# Editing a nanobody against a YlxQ family RNA-binding protein from Bacillales

Target, YlxQ family RNA-binding protein (possibly one domain of it): MKVGREKWISLLGLAARARELVSGEELVINDIRRKNVYLVLISADASAATAKKIQDKCQHYDIPYKVGADRFVLGSAIGKAERVVIGVKSKGFAGKISDLMDQ

Starting nanobody, numbered straight along the chain: QVQLQESGGGLVQAGGSLRLSCAASGSTFNIIAMGWYRQAPGKEREFVATILNDGFTIYADSVKGRFTISRDNAKNTVYLQMNSLKPEDTAVYYCAVFRLLSPETLGVKLYWGQGTQVTVSS

Predicted starting complex, target first:
């Protein structure tokens, strides 16, 4: 499908409107520790230090993560100027977003 | 640009059922999802269910197993079948349509209906 990548970004926007997201490094790490997220998104332009920190937390708590888009695309999709890290708090949204990203 | 017309609300006893309907008209191209939200007095509007244009459904945990969302693509109409209703389901239920406005900016817009009252008495 031509717009498969844009589909997961649009679905992220819908998840934001459903209040099924958390965003920002500190808040996402807190929800990883609580196992309150089912997927973590990291922008492709995240610093190596930030990406490693988040990925290590995801691995420690057995939370899947995906890398994609840049901070401005991720931010715009959820109504923010920019965002490097987003957590998805709904299994349904997380599963569908992950499936669309693998296409 | 999108007009939403909801119906099906009312007063029902606990354990009962209701079916909500919402018809979308106007600029209905590029609708990527239709769904339902609700707002109880003194609370923020909360997500209930959505159905994507490929038929995939997503539910809030509080309604999973009791509510079923479905869609009639020919009529641009979304339905919410609400079974096993509880007093805590009492709220104004809003139809929502999520429309992609610009593929370049990935701009999306959420349109709201006027709401329909659902009251579940014990």
């Amino acid at each position: 499908m031509k717009v498969g990548r844009e589909k997961w970004i649009s679905l992220l926007g819908l998840a934001a409107r459903a209040r099924e997201l958390v965003s920002g490094e500190e808040l996402v790490i807190n929800d990883i520790r609580r196992k309150n997220v089912y997927l973590v998104l990291i922008s492709a332009d995240a610093s190596a230090a930030t990406a490693k920190k988040i990925q290590d937390k995801c691995q420690h708590y057995d939370i899947p993560y995906k890398v994609g888009a840049d901070r401005f695309v991720l931010g715009s999709a959820i109504g923010k100027a920019e965002r490097v890290v987003i957590g998805v708090k709904s299994k349904g949204f997380a599963g569908k977003i992950s499936d669309l990203m693998d296409q | 640009q999108v007009q939403l017309q909801e119906s099906g609300g009312g007063l029902v006893q606990a354990g009962g059922s209701l079916r909500l309907s919402c018809a979308a008209s106007g600029s209905t191209f590029n609708i990527i999802a239709m769904g339902w939200y609700r707002q109880a007095p003194g609370k923020e509007r909360e997500f209930v269910a959505t159905i994507l244009n490929d038929g995939f459904t997503i539910y809030a945990d509080s309604v999973k197993g009791r509510f079923t969302i479905s869609r009639d693509n020919a009529k641009n109409t979304v339905y919410l079948q609400m079974n096993s209703l509880k007093p805590e389901d009492t709220a104004v239920y809003y139809c929502a349509v999520f429309r992609l406005l610009s593929p370049e900016t990935l701009g999306v817009k959420l349109y709201w209906g006027q709401g329909t009252q659902v009251t579940v008495s014990s």

Everything below, structures and outcomes alike, is computed; no effect described here has been tested at the bench.

## 1. F56I and L106R

This design combines F56I in CDR2 with L106R in CDR3, and it underperforms the starting nanobody in silico by a wide margin. In the baseline, Phe56 lies against the target's Lys96, while Leu106 covers the target's Glu6 and Ile9. With both substitutions in place, the model no longer settles on a reliable placement, so there are no new contacts to read. A likely factor is that a charged arginine is a poor replacement for leucine beside Ile9, though F56I may share the blame. The baseline is unchanged.

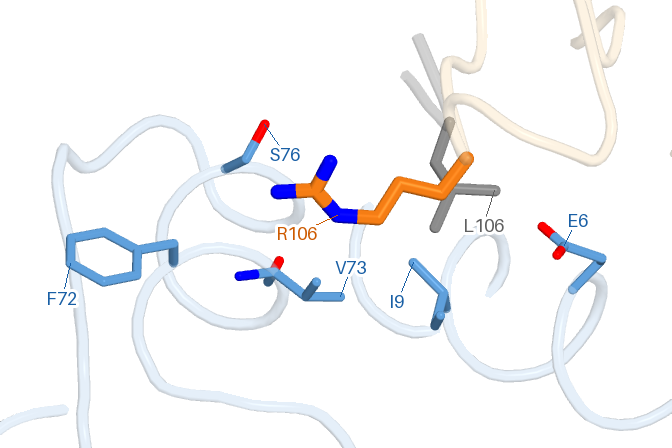
Close-up of L106R, old side chain gray and new one orange, with the target's Glu6, Ile9, Phe72, Val73 and Ser76 in blue. In every panel, a dashed line is a polar contact in that particular model; some don't hold up in repeat predictions, and the text doesn't count them.

## 2. I58A and L100G

Here I58A in CDR2 is paired with L100G in CDR3; the result is a far poorer predicted binder. Ile58 starts out packed against the target's Gly92 and Phe93, whereas Leu100 only grazes the target's Ser10. Again the model finds no dependable pose. Alanine offers much less nonpolar surface to Phe93 than isoleucine does, which probably hurts, but the pair was not separated. The starting nanobody remains the baseline.

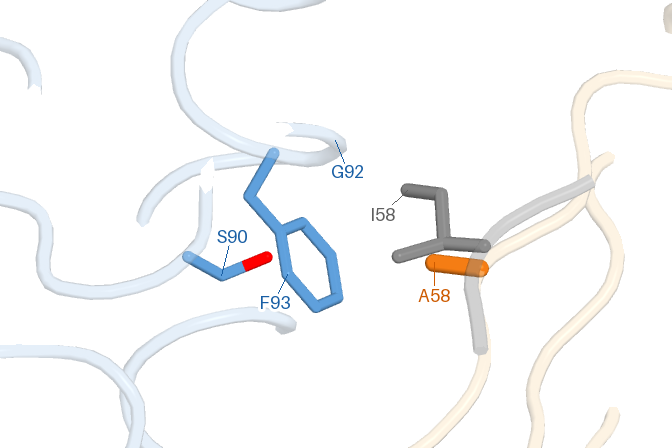
Close-up of I58A, with the target's Ser90, Gly92 and Phe93.

## 3. F56V and L106N

With F56V and L106N together, the design is much less likely to bind, by the model. These are the positions of design 1, now carrying a smaller nonpolar residue at 56 and a polar, uncharged one at 106. The baseline contacts with Lys96, Glu6 and Ile9 cannot be traced in the variant, because its pose is unreliable. Asparagine carries no charge, so charge alone need not be the problem at 106; loss of nonpolar surface near Ile9 would fit both designs. The baseline stays put.

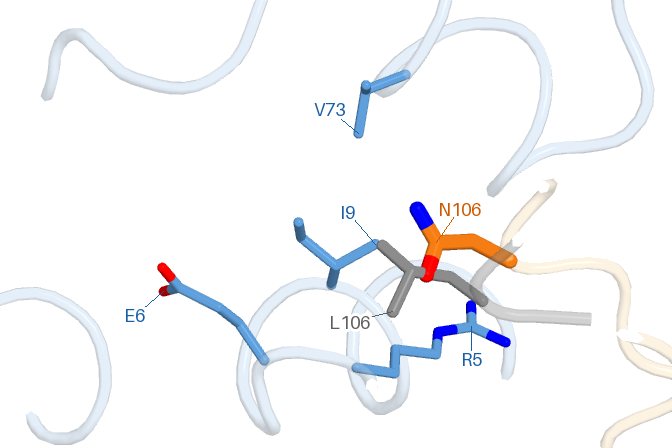
Close-up of L106N, with the target's Arg5, Glu6, Ile9 and Val73.

## 4. I58L and L110E

I58L in CDR2 and L110E in CDR3 make up this design, whose predicted binding is reduced, plainly though not drastically. On paper the contacts look healthy: Leu58 still packs on the target's Gly92 and Phe93, and Glu110 keeps touching the target's Arg17 while adding a salt bridge to it. The contacts therefore don't explain the loss, and a new salt bridge is evidently no guarantee of a better ranking. Neither substitution is kept.

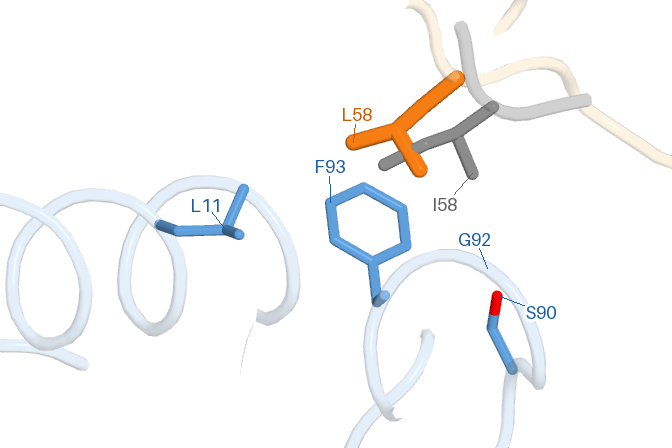
Close-up of I58L, with the target's Leu11, Ser90, Gly92 and Phe93.

## 5. L52F and I58L

This design joins L52F to I58L, both in CDR2, and is predicted to destabilize the complex severely. Leu52 begins in contact with the target's Leu11 and Lys96, next to Ile58 on Gly92 and Phe93. After the change the model has no trustworthy arrangement for either residue. Phenylalanine is bulkier than leucine and may not fit at 52, but I58L is present too, so the cause stays open. The starting nanobody is still the baseline.

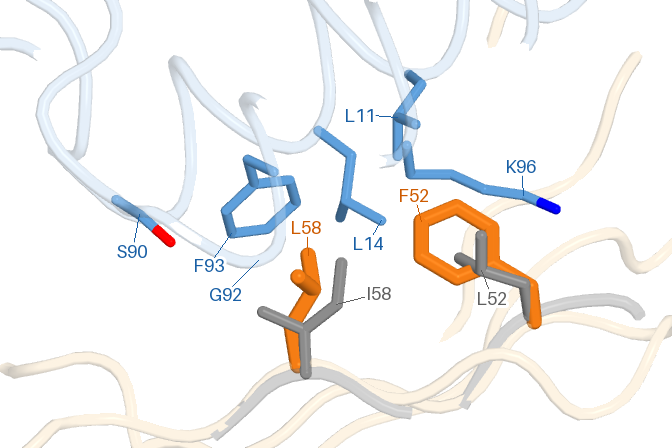
Close-up of L52F and I58L, the variant laid onto the earlier design's pose, with the target's Leu11, Leu14, Ser90, Gly92, Phe93 and Lys96.

## 6. N53D and F98D

N53D in CDR2 and F98D in CDR3 give a design that outperforms the baseline in silico. Asn53 had no steady contact with the target; Asp53 forms a salt bridge with the target's Lys7. Phe98 had packed on the target's Leu14 and Arg17, and Asp98 trades that for a salt bridge with Arg17. Thr50 also comes to rest on Leu14. Placing acids opposite basic residues is the probable benefit, though the shares of the two are unknown. Both substitutions carry forward into the new baseline.

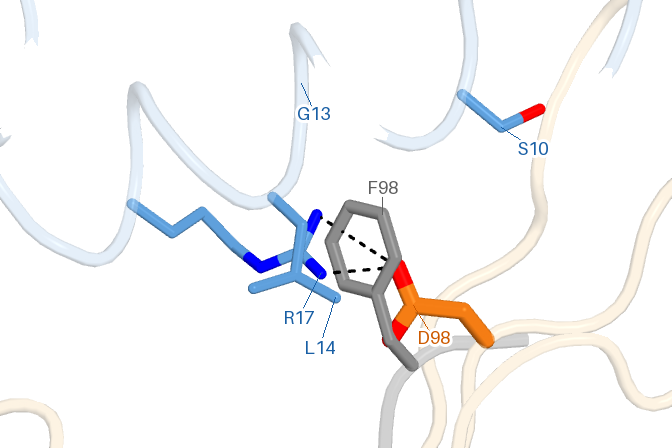
Close-up of F98D, with the target's Ser10, Gly13, Leu14 and Arg17.

## 7. A33G and T50L

Combining A33G in CDR1 with T50L in CDR2 yields a much poorer predicted binder. Position 33 only grazes the target's Leu14 before and after. Leu50 keeps the contact with Leu14 and adds Phe93, and Ile32 now packs on Lys7. Meanwhile Asp98 gives up its salt bridge with Arg17 for a hydrogen bond to Ser10 and contact with Leu14. Leaving the acid without its basic partner may be part of the cost, but it hardly accounts for so large a drop. The baseline from design 6 holds.

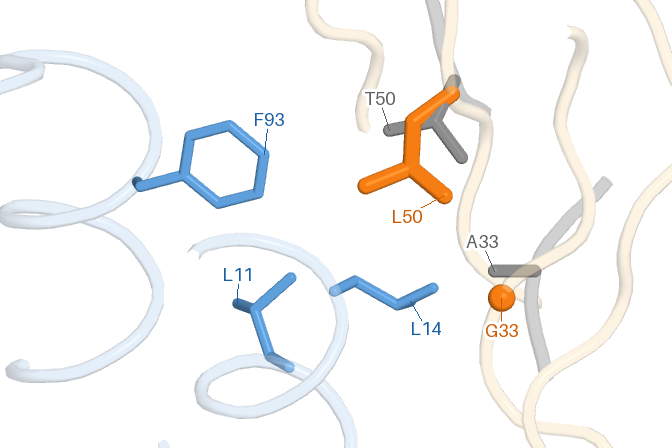
Close-up of T50L and A33G, with the target's Leu11, Leu14 and Phe93.

## 8. G107L and V108L

Two neighbours in CDR3 change here, G107L and V108L, and predicted binding is improved. Position 107 has no steady contact with the target in either version. Val108 packs on the target's Ser10, and Leu108 does so while also reaching Leu14. Elsewhere, Asp98 now touches Leu14, the backbone of Leu106 hydrogen-bonds to Ser10, and Thr50 lets go of Leu14. The larger nonpolar side chain at 108 plausibly helps beside Leu14; what Leu107 adds is unclear. Both leucines join the baseline.

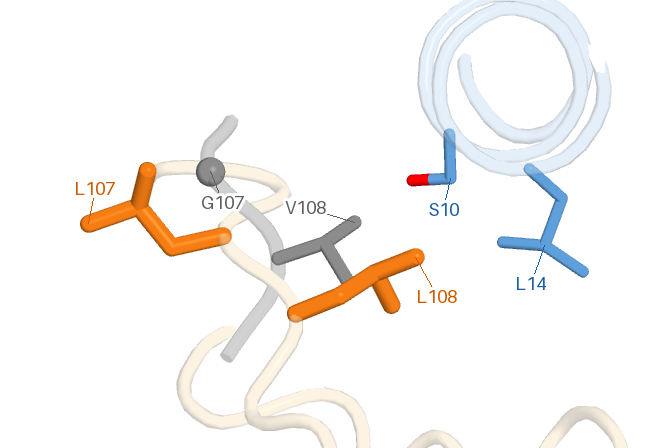
Close-up of V108L and G107L, with the target's Ser10 and Leu14.

## 9. A33L and E104D

A33L in CDR1 comes with E104D in CDR3, and the design falls far below the baseline in the predictions. Leu33 does gain contacts, with the target's Ser10 and Leu14, while position 104 goes from grazing Met1 to no steady contact. But the whole pose shifts: Leu52 loses Leu11, Ile58 loses Gly92 and Asp98 loses Leu14, even as Ile32 and Phe47 pick up new neighbours. The extra bulk at 33 may be what displaces the binder. The baseline is not altered.

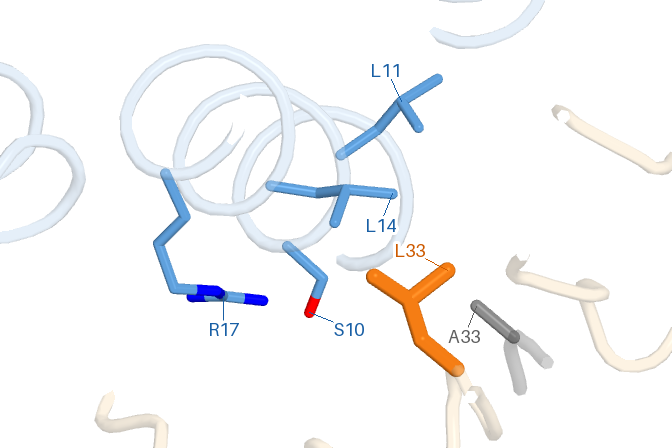
Close-up of A33L, with the target's Ser10, Leu11, Leu14 and Arg17.

## 10. D54S and P103Y

This design carries D54S in CDR2 and P103Y in CDR3, and is far less likely to bind, by the model. Asp54 holds a salt bridge with the target's Lys96, which Ser54 merely brushes. At 103, proline's contact with the target's Met1 gives way to tyrosine's contact with Val3. Serine has no charge to offer a lysine, so the lost salt bridge is a reasonable suspect, with P103Y an untested accomplice. Neither change is adopted.

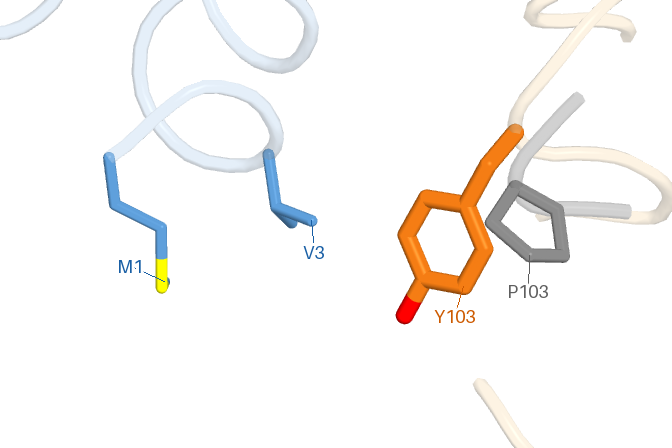
Close-up of P103Y, with the target's Met1 and Val3.

## 11. L52I and I58S

L52I and I58S, both in CDR2, together make a poorer predicted binder. Ile52 stays on the target's Leu11 but drops Lys96; Ser58 stays on Phe93 but drops Gly92. There are gains as well: Asp54 forms a salt bridge with Lys7, Phe56 packs on Leu11, and Ala33 packs on Leu14. They don't make up the difference. Small, polar serine is probably a weak match for Phe93, although L52I could contribute. The baseline remains that of design 8.

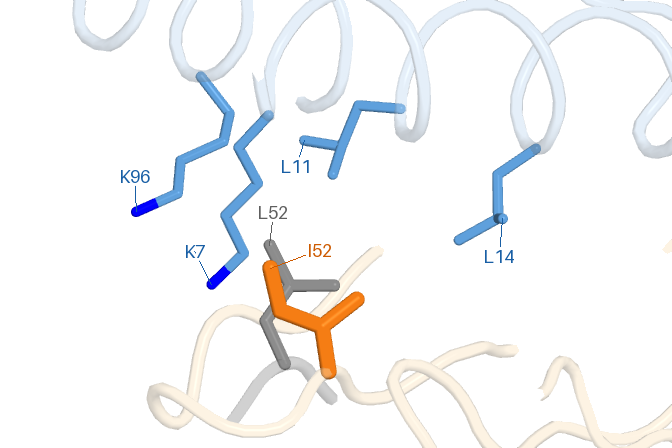
Close-up of L52I, with the target's Lys7, Leu11, Leu14 and Lys96.

## 12. I32F and L106Y

I32F in CDR1 and L106Y in CDR3 produce a design that is predicted to stabilize the complex relative to the baseline. Ile32 had only grazed the target's Ser10; Phe32 packs on Lys7, Ser10, Leu11 and Leu14. Leu106 had covered Glu6 and Ile9, while Tyr106 covers Ile9 and Val73, adds a hydrogen bond to Ser76 and keeps its backbone hydrogen bond to Ser10. Larger aromatic side chains that bury more of this surface would explain the gain, with credit undivided. Both become part of the baseline.

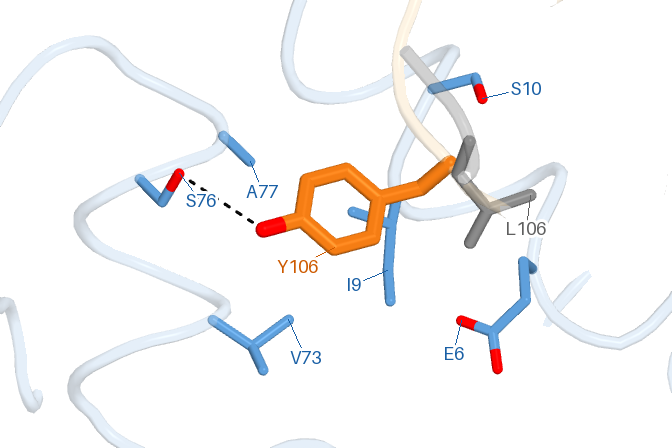
Close-up of L106Y, with the target's Glu6, Ile9, Ser10, Val73, Ser76 and Ala77.

## 13. I58P and P103K

Pairing I58P in CDR2 with P103K in CDR3 gives a design that underperforms in silico. Pro58 keeps the target's Phe93 and loses Gly92, and Lys103 has no steady contact where proline had grazed Val3. Asp54 gains a salt bridge with Lys7, and Phe56 reaches Leu11 and Gly92. Against that, Tyr37 loses its hydrogen bond to Arg17, Leu52 its contact with Lys96, and Tyr106 its contact with Val73. Proline's rigidity may disturb CDR2, but this is tentative. The baseline stands.

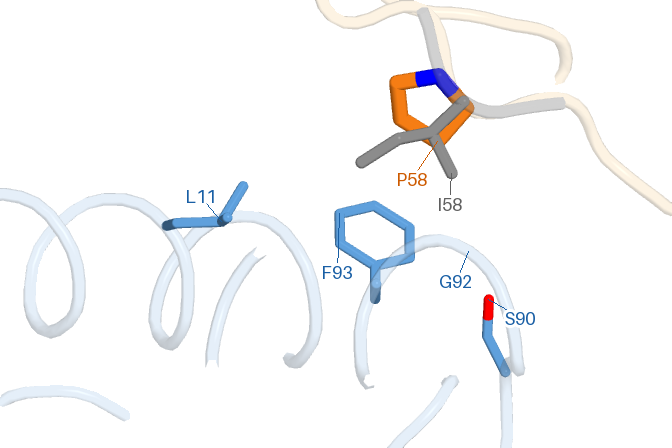
Close-up of I58P, with the target's Leu11, Ser90, Gly92 and Phe93.

## 14. D98F and L100F

With D98F and L100F, both in CDR3, predicted binding is essentially unchanged. Phe98 gives up Asp98's salt bridge with the target's Arg17 but still packs on Arg17 and Leu14. Phe100 packs on Arg5 and Lys7, where leucine had only skimmed Ser10. Hydrogen bonds from Tyr37 to Arg17 and from Tyr106 to Ser76 disappear. Added aromatic packing perhaps offsets the lost polar contacts. With no gain to show, the design is not carried forward.

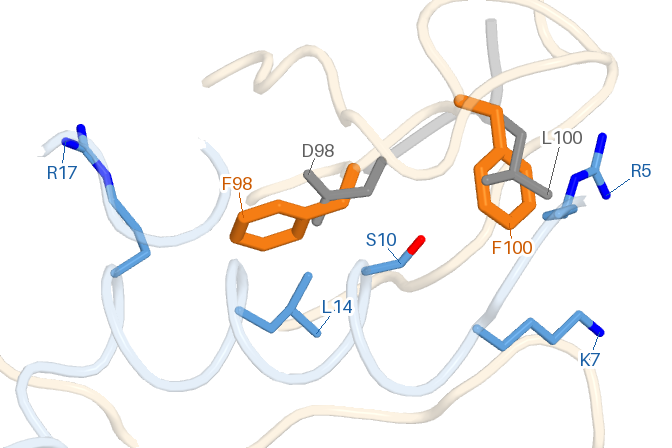
Close-up of D98F and L100F, with the target's Arg5, Lys7, Ser10, Leu14 and Arg17.

## 15. F32W and D98W

F32W in CDR1 and D98W in CDR3 leave the design level with the baseline in the predictions. Trp32 touches the same four target residues as Phe32: Lys7, Ser10, Leu11 and Leu14. Trp98 keeps Leu14 but loses the salt bridge with Arg17, and the same two hydrogen bonds vanish as in design 14. Tyr37 gains Ala18 and Thr50 gains Phe93. One aromatic replacing another at 32 plausibly costs little. The baseline is kept.

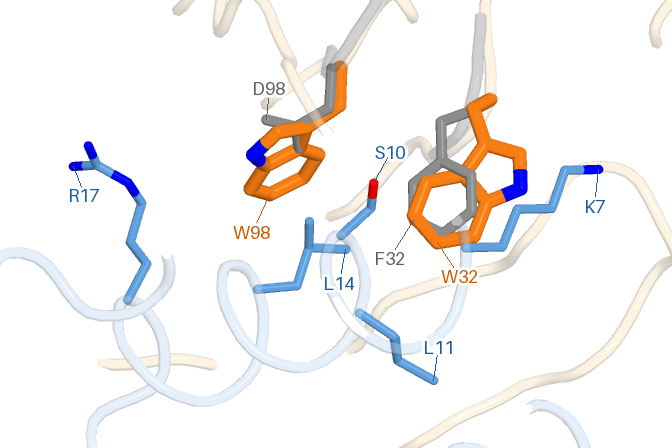
Close-up of F32W and D98W, with the target's Lys7, Ser10, Leu11, Leu14 and Arg17.

## 16. F32I and D98F

F32I and D98F together make a design with reduced predicted binding. Ile32 only skims the target's Ser10 and Leu14, so most of Phe32's packing is gone. Phe98 again packs on Leu14 and Arg17 without the salt bridge. Tyr106 loses both of its hydrogen bonds, to Ser10 and Ser76, and Tyr37 loses its own to Arg17. Since D98F also appears in the level design 14, losing the aromatic ring at 32 is the likelier cause, though L100F was present there. The baseline from design 12 is retained.

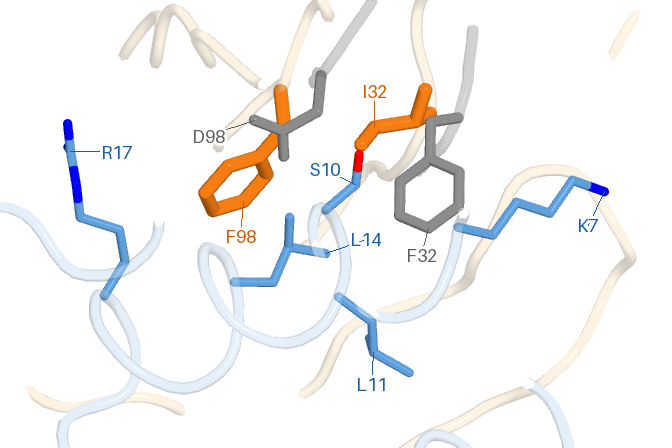
Close-up of F32I and D98F, with the target's Lys7, Ser10, Leu11, Leu14 and Arg17.

## The best design

Design 12 is the overall best, predicted to be far better than the starting nanobody. It carries I32F, N53D, F98D, L106Y, G107L and V108L: QVQLQESGGGLVQAGGSLRLSCAASGSTFNIFAMGWYRQAPGKEREFVATILDDGFTIYADSVKGRFTISRDNAKNTVYLQMNSLKPEDTAVYYCAVDRLLSPETYLLKLYWGQGTQVTVSS

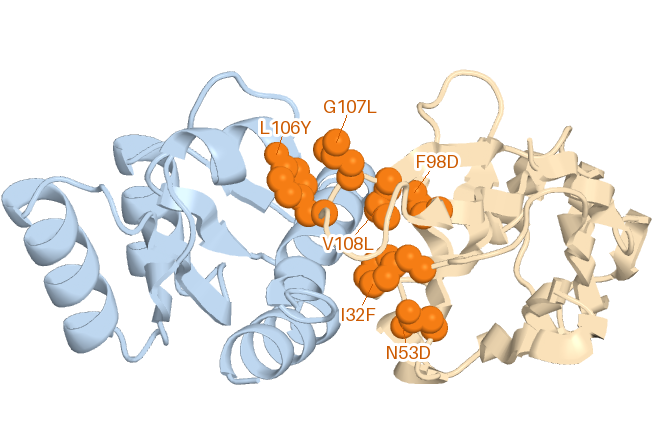
The whole final complex, target pale blue and binder pale orange, with the side chains that differ from the start as orange spheres.

## What this target wants from a binder

The predictions favor a nonpolar core edged with acids. At binder position 32, a large aromatic suits the patch formed by the target's Lys7, Ser10, Leu11 and Leu14. At 106, tyrosine looks best against Ile9, Val73 and Ser76, while arginine and asparagine appear only in failed designs, each alongside a change at Phe56. Leucine at 108 is also favored, but it arrived together with Leu107, which has no steady contact.

In CDR2, keep Leu52 and Ile58 facing Leu11, Lys96, Gly92 and Phe93. Every replacement tried at either position sits in a losing design, though never alone. Aspartates at 53 and 54 suit Lys7 and Lys96. At 98, aspartate pairs with Arg17, yet phenylalanine or tryptophan can be tolerated there. The framework contributes too, through Glu44 on Arg19 and Phe47 on Ala18 and Phe93.

What to avoid, with the same caution about paired edits, is altering the small Ala33, removing the charge at 54, or trimming the ring at 56. Nor should new contacts be trusted by themselves: several designs gain them and still rank lower.